Mutating a nanobody against Pseudomonas acyl carrier protein

Target, acyl carrier protein from Pseudomonas: MNRNEIQQHVFNTIGRILVDKSEIHEDSSFKDLMLDEDDVNELFKQLQDDYGFEFPAAVKLRAVEKPEELILPMLVDLILMLKKDQPKRSGEKTEGTSKE

Starting nanobody, numbered sequentially along the chain: QVQLQESGGGLVQPGGSLRLSCAASGSISGMKAMGWYRQAPGKQREQVATIFGGRFTFYADSVKGRFTISRDNAKNTVYLQMNSLKPEDTAVYYCNAKGVDPSNELVESWGQGTQVTVSS

Co-folded model of the target and the binder:
């Protein structure tokens, strides 16, 4: 999946969470989007489920504490770099893909 | 094409410090992240520290609180300050850069590696 596809999916996901799609721009910050903490948590959860990875805690914290510093292009680039294309094996997911 | 040049490795006693440097050159306009990986003999290469977008840093749990990654944007150079070094930090440390090419695909570059040895 290339960057353009990820960008479109992120945009669509935010649009679903906000209910009204007013004023979502490609370079919007999390502050511009007026996401409250529950919206931010839902957005990250959906993207993590869709792409099979977890955002670093520092990113999640920044989205809540300094939302002006996290813009959508950065989120898209993070997904591109962190995503895992694991088909199935949900059983593994419940156990030990764990880290190590 | 991004080229990465590491420096700063060496031999150090437990509890000591080292500072690694990695300078990026070449076609760096699409570069999004730089960082460090390490590989000890007989082990898989593991992520140590990454700096993304000049702002976000990610660390392996084993180095949190002891290692600090930073970037000098003017020099396109990242540094890894390694404090309180332990014998288990002994490894070849590789600089890594990730970016996006004009076709919007992920691209990745590696340095040649620098040896860090922590021994009494």
């Amino acid at each position: 999946m290339n960057r353009n596809e990820i960008q479109q999916h992120v945009f669509n996901t935010i649009g679903r969470i906000l209910v009204d799609k007013s004023e979502i721009h490609e370079d919007s910050s999390f502050k511009d989007l007026m996401l409250d903490e529950d919206d931010v948590n839902e957005l990250f959860k959906q993207l993590q489920d869709d792409y099979g990875f977890e955002f670093p805690a520092a990113v999640k914290l920044r989205a809540v504490e300094k939302p002006e510093e996290l813009i959508l292009p950065m989120l898209v680039d993070l997904i591109l770099m962190l995503k895992k294309d694991q088909p199935k094996r949900s059983g593994e997911k419940t156990e030990g893909t764990s880290k190590e | 094409q991004v080229q990465l040049q590491e420096s700063g490795g060496g031999l150090v006693q437990p509890g000591g410090s080292l500072r690694l440097s990695c300078a990026a050159s070449g076609s760096i306009s699409g570069m999004k992240a730089m960082g460090w990986y390490r590989q000890a003999p007989g082990k898989q290469r593991e992520q140590v520290a990454t700096i993304f977008g000049g702002r976000f840093t990610f660390y392996a749990d084993s180095v949190k609180g002891r290692f600090t990654i930073s970037r000098d944007n003017a020099k396109n150079t990242v540094y890894l300050q390694m404090n309180s070094l332990k014998p288990e930090d002994t490894a070849v440390y590789y600089c890594n850069a990730k970016g996006v090419d004009p076709s919007n695909e992920l691209v990745e570059s590696w340095g040649q590696g620098t040896q860090v040895t922590v021994s009494s």

Every structure and outcome described here was predicted by a model, and none was measured in an experiment.

1. The short version for Lys32Tyr, Arg55His, Thr57Asp and Asn104Trp: likely far worse binding than the starting nanobody, which remained the parent. In the parent, CDR1 Lys32 formed a salt bridge with target Asp77, CDR2 Arg55 hydrogen-bonded to the backbone of target Glu69, and CDR3 Asn104 to target Arg3 and Asn4. The mutant could not be placed reliably, so its contacts were unknown. Losing the charge opposite Asp77 and adding bulk beside Asn4 were both plausible costs.

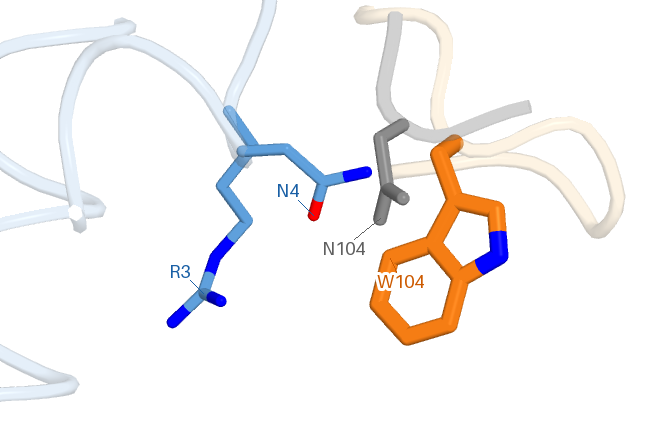
Asn104Trp overlaid on the parent's pose near target Arg3 and Asn4, with the old side chain gray, the new one orange and target residues blue. Here and below, any dashes link polar atoms that lie close in one sampled model; a bond that most other predictions lack is treated as absent in the text.

2. The predicted affinity conferred by Phe52Asp, Gly99Arg and Glu105Gln trailed far behind that of the parent. CDR2 Phe52 had rested against target Met74, Asp77, Leu78 and Met81, whereas the mutated CDR3 residues had only grazed the target. No dependable pose emerged, but a carboxylate would probably suit this largely nonpolar helix face poorly, especially near the negative Asp77.

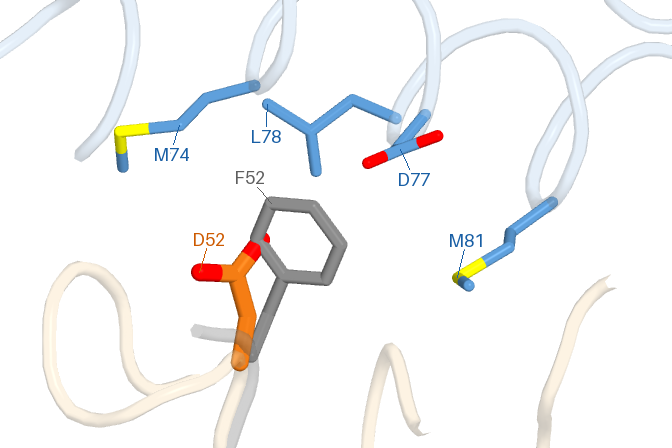
Phe52Asp overlaid on the parent's pose, with target Met74, Asp77, Leu78 and Met81.

3. Per the model, Gly54Asp, Arg55Leu and Ser103Arg probably enhanced recognition of the target, and this mutant became the parent. Binder residue 55 gave up its hydrogen bond to target Glu69 and, as leucine, lay against Arg62 as well as Met74. Removing a positive charge near Arg62 may have helped. Binder Arg103 gained a backbone hydrogen bond with target Asn2, while Asp54 made no lasting contact, and the gain could not be assigned to one mutation.

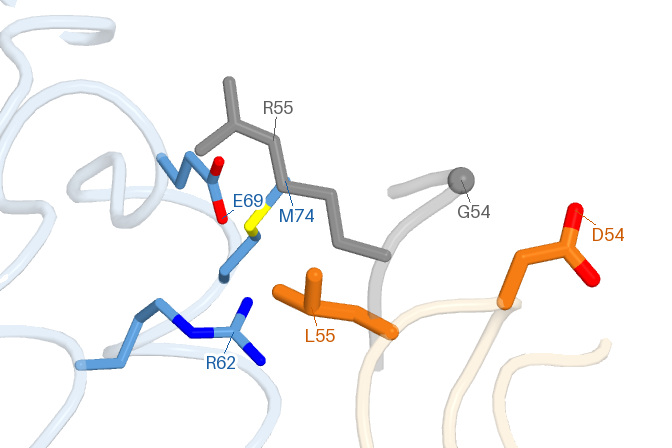
Arg55Leu and Gly54Asp, with target Arg62, Glu69 and Met74.

4. Predicted binding with Lys32Asp, Phe56His, Phe58Ser and Leu106Phe worsened sharply. The parent's Phe56 and Phe58 had together covered target Pro56, Ala58, Val59, Arg62 and Leu78, and its Leu106 had met target Leu80 and Met81. The mutant's placement was uncertain. Smaller, polar side chains presumably covered the hydrophobic surface less well, and binder Asp32 would have faced a like charge in target Asp77.

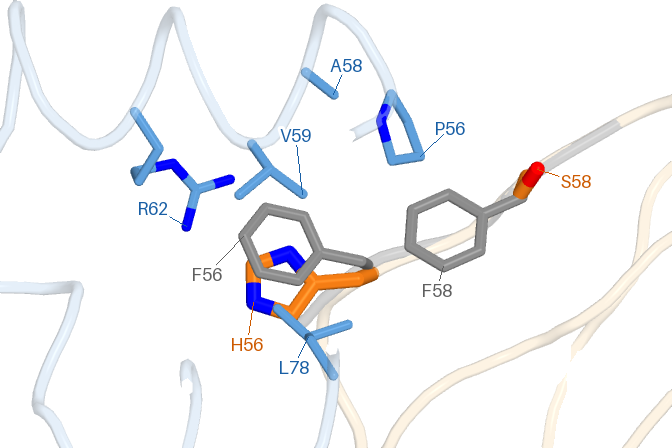
Phe56His and Phe58Ser overlaid on the parent's pose, with target Pro56, Ala58, Val59, Arg62 and Leu78.

5. The short version for Phe52Trp, Phe58Leu and Arg103Tyr: likely worse binding. The nanobody shifted, and its Trp52 gained target Met74 but lost Met81. Binder Leu58 kept target Pro56 without reaching Val59 or Leu78, while Tyr103 preserved the backbone hydrogen bond to target Asn2. Thinner packing at binder position 58 was one plausible cause.

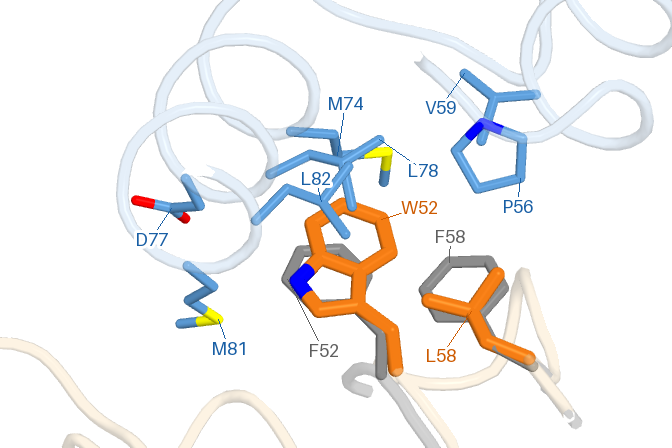
Phe52Trp and Phe58Leu, with target Pro56, Val59, Met74, Leu78 and Met81 among the residues drawn.

6. The predicted affinity conferred by Gly53Val, Val100Ile and Asn104Gln exceeded that of the parent, and all were carried forward. In an altered pose, the larger Ile100 kept target Arg3 and also reached Asp77 and Leu80. Binder Gln104 lost the hydrogen bond to target Asn4 but retained the backbone pairing with Arg3. Val53 had no stable contact, although its CDR2 neighbours Asp54 and Leu55 gained backbone hydrogen bonds with target Arg62. The benefit may have come from fuller CDR3 packing, the reseating of CDR2, or both.

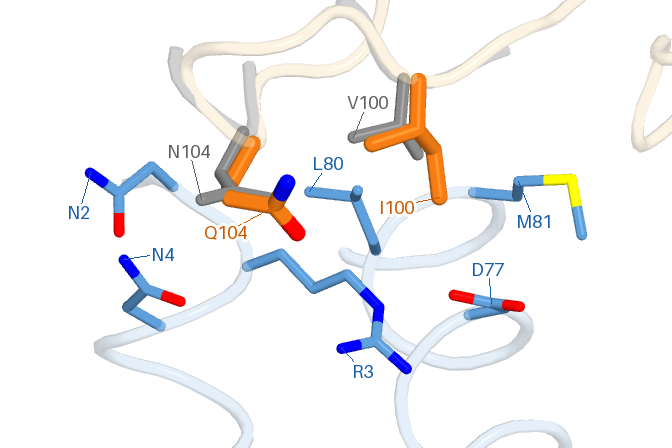
Asn104Gln and Val100Ile, with target Asn2, Arg3, Asn4, Asp77, Leu80 and Met81.

7. Per the model, Phe56Trp, Arg103Gln and Gln104Trp probably impaired recognition severely. Binder Phe56 had sat against target Pro56 and Leu78, and Gln104 against target Arg3 and Asn4, while Arg103 had only brushed the target. Either tryptophan may have been too bulky for its site, though no trustworthy pose was available to show it.

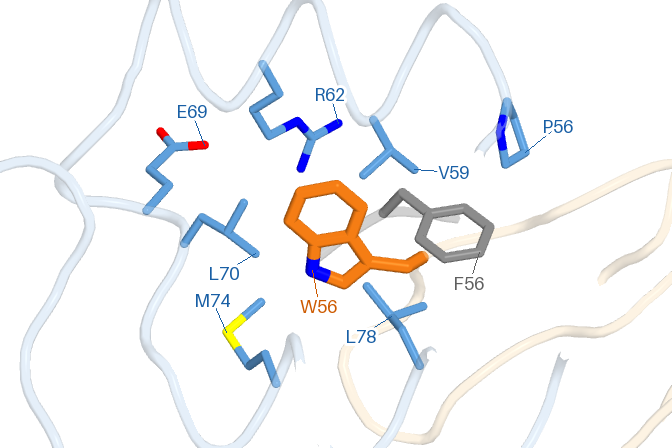
Phe56Trp, with target Pro56, Val59, Arg62, Glu69, Leu70, Met74 and Leu78.

8. Computed binding with Phe52Ile, Phe56Gln and Leu106Val worsened greatly, and the mutant found no convincing placement. Each mutation altered a hydrophobic contact: binder Phe52 with target Met81 and Leu82, Phe56 with target Pro56 and Leu78, and Leu106 with target Leu80 and Met81. Shrinking these side chains together, and making one polar, probably buried too little nonpolar surface.

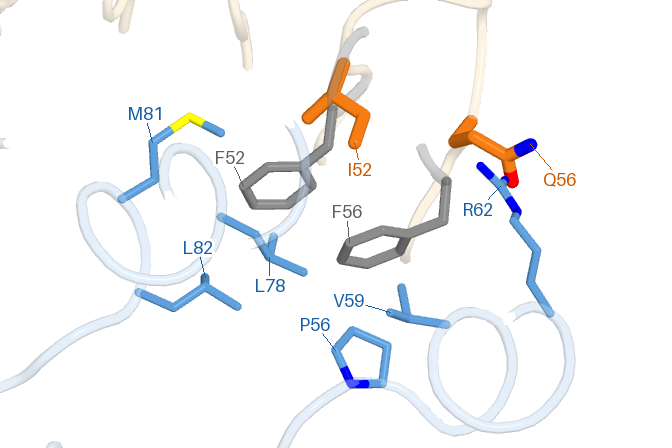
Phe56Gln and Phe52Ile overlaid on the parent's pose, with target Pro56, Val59, Arg62, Leu78, Met81 and Leu82.

9. The short version for Ala33Phe, Phe52Leu and Phe56His: likely much worse binding. In the parent, Ala33 lay just within reach of target Met81, which binder Phe52 also contacted. A ring at position 33 might have crowded that spot, and histidine might have been too polar for target Pro56 and Leu78. With the pose unresolved, these remained guesses.

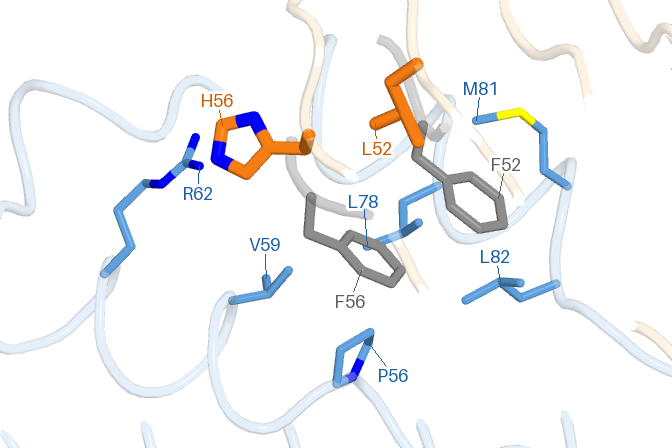
Phe56His and Phe52Leu overlaid on the parent's pose, with target Pro56, Val59, Arg62, Leu78, Met81 and Leu82.

10. The modelled affinity conferred by Ile100Val, Arg103Gly, Gln104Asn and Glu105Asp fell far below that of the parent. Every mutation shortened a CDR3 side chain, and the nanobody moved. Its Val100 kept only target Leu80, Gly103 and Asp105 made no consistent contact, and Asn104 lost both target Asn4 and the backbone pairing with Arg3. Because Val100 and Asn104 had supported that pairing in the starting design, the loss probably depended on the accompanying changes.

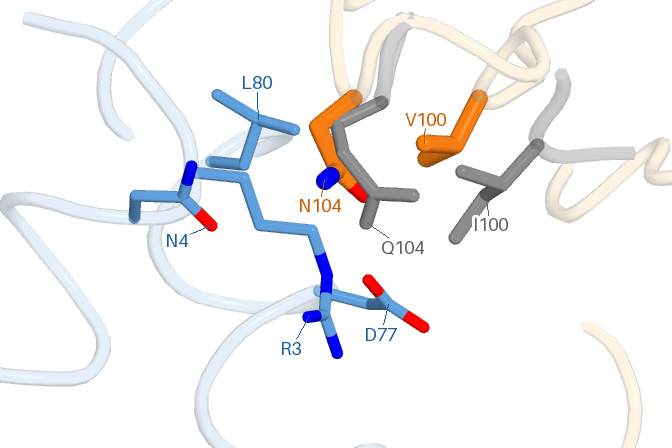
Gln104Asn and Ile100Val, with target Arg3, Asn4, Asp77 and Leu80.

11. Per the model, Met34Val, Phe52Leu, Asp54Gly and Thr57Ile probably enhanced recognition, making this mutant the parent. As the pose changed, binder residue 52 moved from target Met81 and Leu82 to Leu78, Val53 settled onto target Met74 and Leu78, and Ala33 onto target Met81. The backbone hydrogen bonds to target Arg62 disappeared, and binder Val34, Gly54 and Ile57 had no persistent contacts. Better hydrophobic fit apparently outweighed the lost bonds. Phe52Leu had also appeared in mutant 9, a reminder that a losing combination can contain a usable mutation.

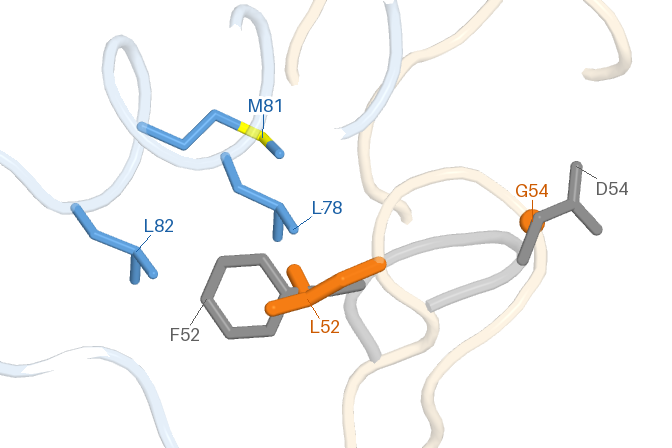
Phe52Leu and Asp54Gly, with target Leu78, Met81 and Leu82.

12. Predicted binding with Met31Gln, Arg103Ser and Glu105Asp held about level, and the parent was kept. Binder residue 31 had no regular contact in either form, residue 103 still skimmed target Asn2, and the shorter Asp105 drew back from Asn2. Binder Phe58 also lost target Ala58. These peripheral contacts seemed to matter little.

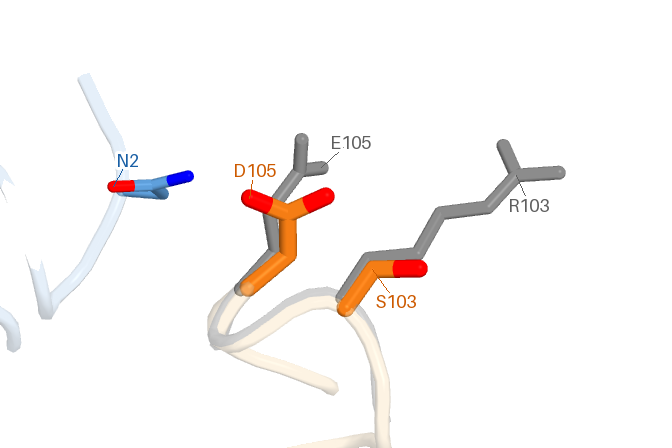
Glu105Asp and Arg103Ser, with target Asn2.

13. The short version for Lys32Arg, Glu105Asp and Leu106Val: likely worse binding. The mutated residues' contacts explained little, since Arg32 kept the salt bridge to target Asp77, Val106 still met target Leu80 and Met81, and Asp105 loosened as in mutant 12. The cost may have been indirect, as binder Phe58 lost target Pro56 and Ala58, and Val53 exchanged target Met74 for Asp77.

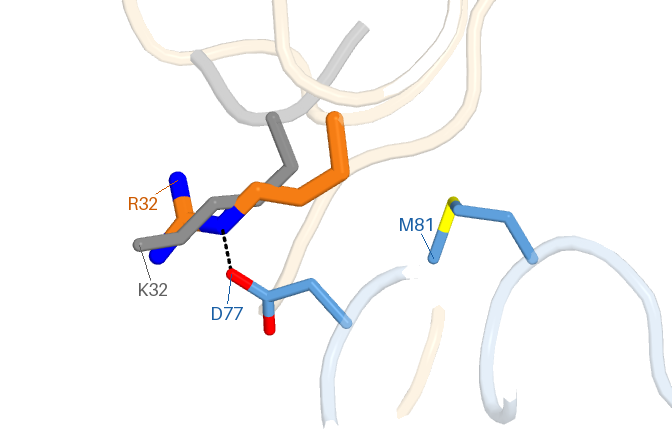
Lys32Arg, with target Asp77 and Met81.

14. The expected affinity conferred by Val53Tyr, Leu55Lys and Phe56Met trailed that of the parent. Binder Tyr53 hydrogen-bonded to target Asp77 and the Pro73 backbone, but the nanobody moved and its Lys32 salt bridge broke. Lys55 made only glancing contacts, perhaps repelled by target Arg62, and Met56 gained target Met74 while losing Ala58, Leu70 and Leu78. The new hydrogen bonds apparently did not repay these losses.

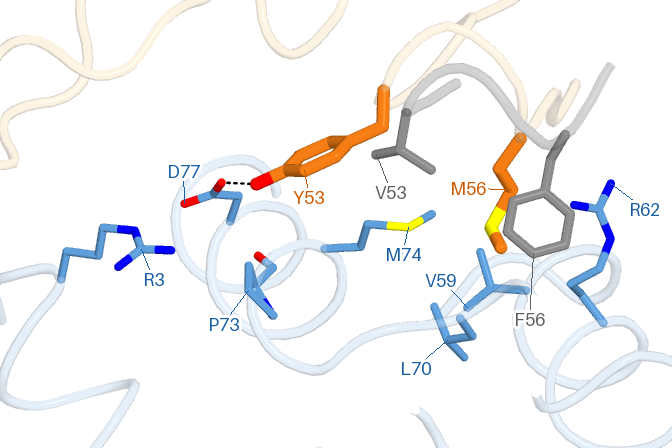
Phe56Met and Val53Tyr, with target Val59, Arg62, Leu70, Pro73, Met74 and Asp77 among the residues drawn.

15. Per the model, Val53Ala, Phe58Tyr, Lys98Asn and Gln104Glu probably impaired recognition greatly. Binder residues 53 and 98 kept their partners, but in the displaced pose Tyr58 left target Pro56 and Ala58. Glu104 retained the backbone pairing with target Arg3 while losing its packing against Asn2 and Arg3. Binder Lys32 also approached the like charge of Arg3. Together these changes seemed to outweigh a new salt bridge between binder Glu108 and target Lys84.

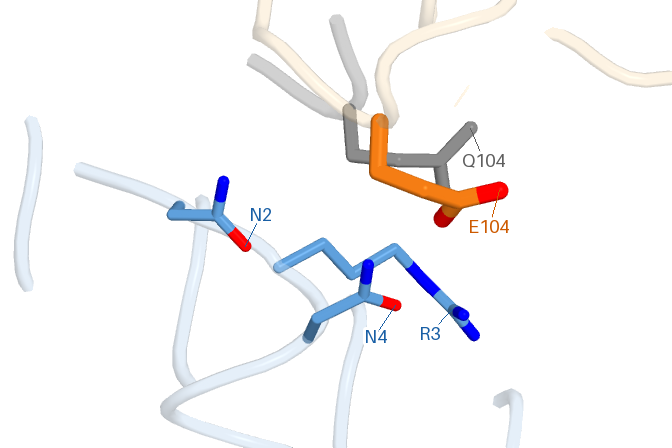
Gln104Glu, with target Asn2, Arg3 and Asn4.

16. Modelled binding with Ala33Gly, Val53Asn and Arg103Ser worsened. Without its methyl group, binder residue 33 nearly lost target Met81, while Asn53 hydrogen-bonded to the backbone of target Met74 but gave up Leu78. The lost nonpolar packing was a likely cause, even though binder Leu52 gained target Met81 and Leu82, and Ser103 formed a backbone hydrogen bond with target Asn2.

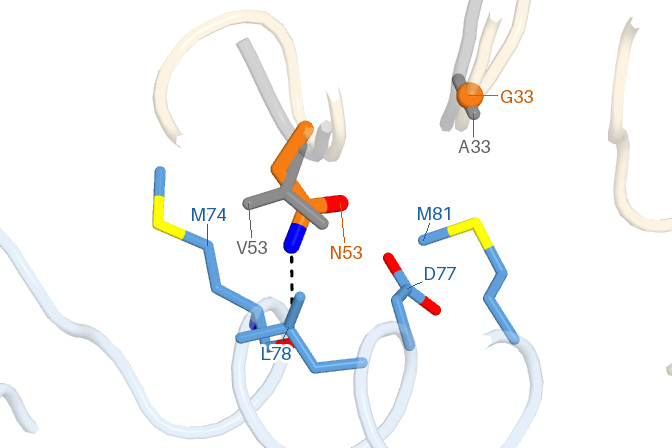
Val53Asn and Ala33Gly, with target Met74, Asp77, Leu78 and Met81.

17. The short version for Lys32Phe, Leu52Met, Gln104Asp and Leu106Asn: likely far worse binding. No reliable pose showed what became of the parent's contacts from Leu52 to target Leu78 or from Gln104 to the target's N-terminus. Phenylalanine, however, could not form the salt bridge to target Asp77, and asparagine was presumably a poor partner for target Leu80 and Met81.

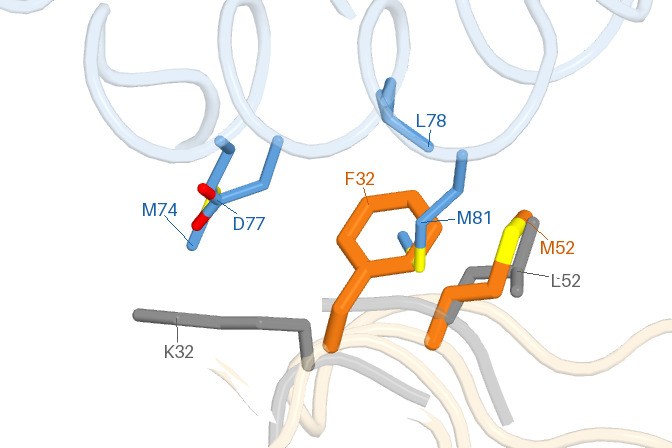
Lys32Phe and Leu52Met overlaid on the parent's pose, with target Met74, Asp77, Leu78 and Met81.

The best design was mutant 11, predicted to bind far better than the start, with moderate confidence in its modelled interface. It carried Met34Val, Phe52Leu, Gly53Val, Arg55Leu, Thr57Ile, Val100Ile, Ser103Arg and Asn104Gln, with position 54 back at glycine.

Final nanobody: QVQLQESGGGLVQPGGSLRLSCAASGSISGMKAVGWYRQAPGKQREQVATILVGLFIFYADSVKGRFTISRDNAKNTVYLQMNSLKPEDTAVYYCNAKGIDPRQELVESWGQGTQVTVSS

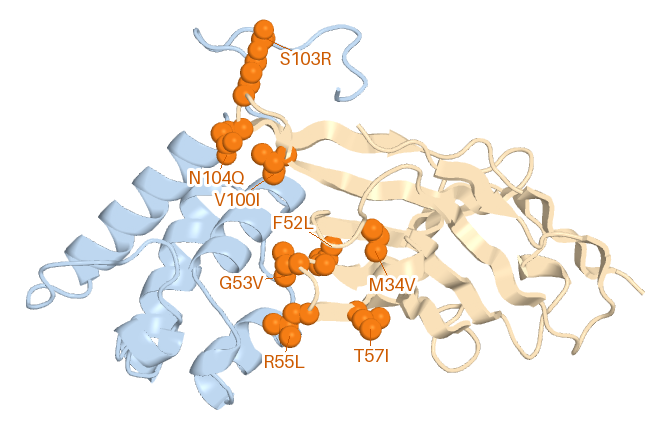
The final complex, with the target pale blue, the binder pale orange and side chains that differ from the start as orange spheres.

Because mutations always came in groups, the preferences at single positions were inferences. The predictions favored a hydrophobic CDR2, with aliphatic Leu52, Val53 and Leu55 covering target Met74 and Leu78. Beside them, binder Phe56 spanned target Ala58, Val59, Arg62, Leu70 and Leu78, and binder Phe58 met target Pro56 and Ala58. They also favored Lys32 opposite target Asp77, with the small Ala33, the long Lys98 and the nonpolar Leu106 around target Met81. At the target's N-terminus, they favored a branched Ile100 and a neutral Gln104 against target Arg3, with the backbone pairing intact. Binder positions 31, 103 and 105 appeared more tolerant.

The predictions disfavored every combination that replaced binder Lys32, Phe56, Phe58 or Leu106, even conservatively. They also argued against polar residues at binder position 53, bulky or acidic ones at 104, shortening several CDR3 side chains around that position along with Gln104 itself, and giving up hydrophobic packing in exchange for a hydrogen bond.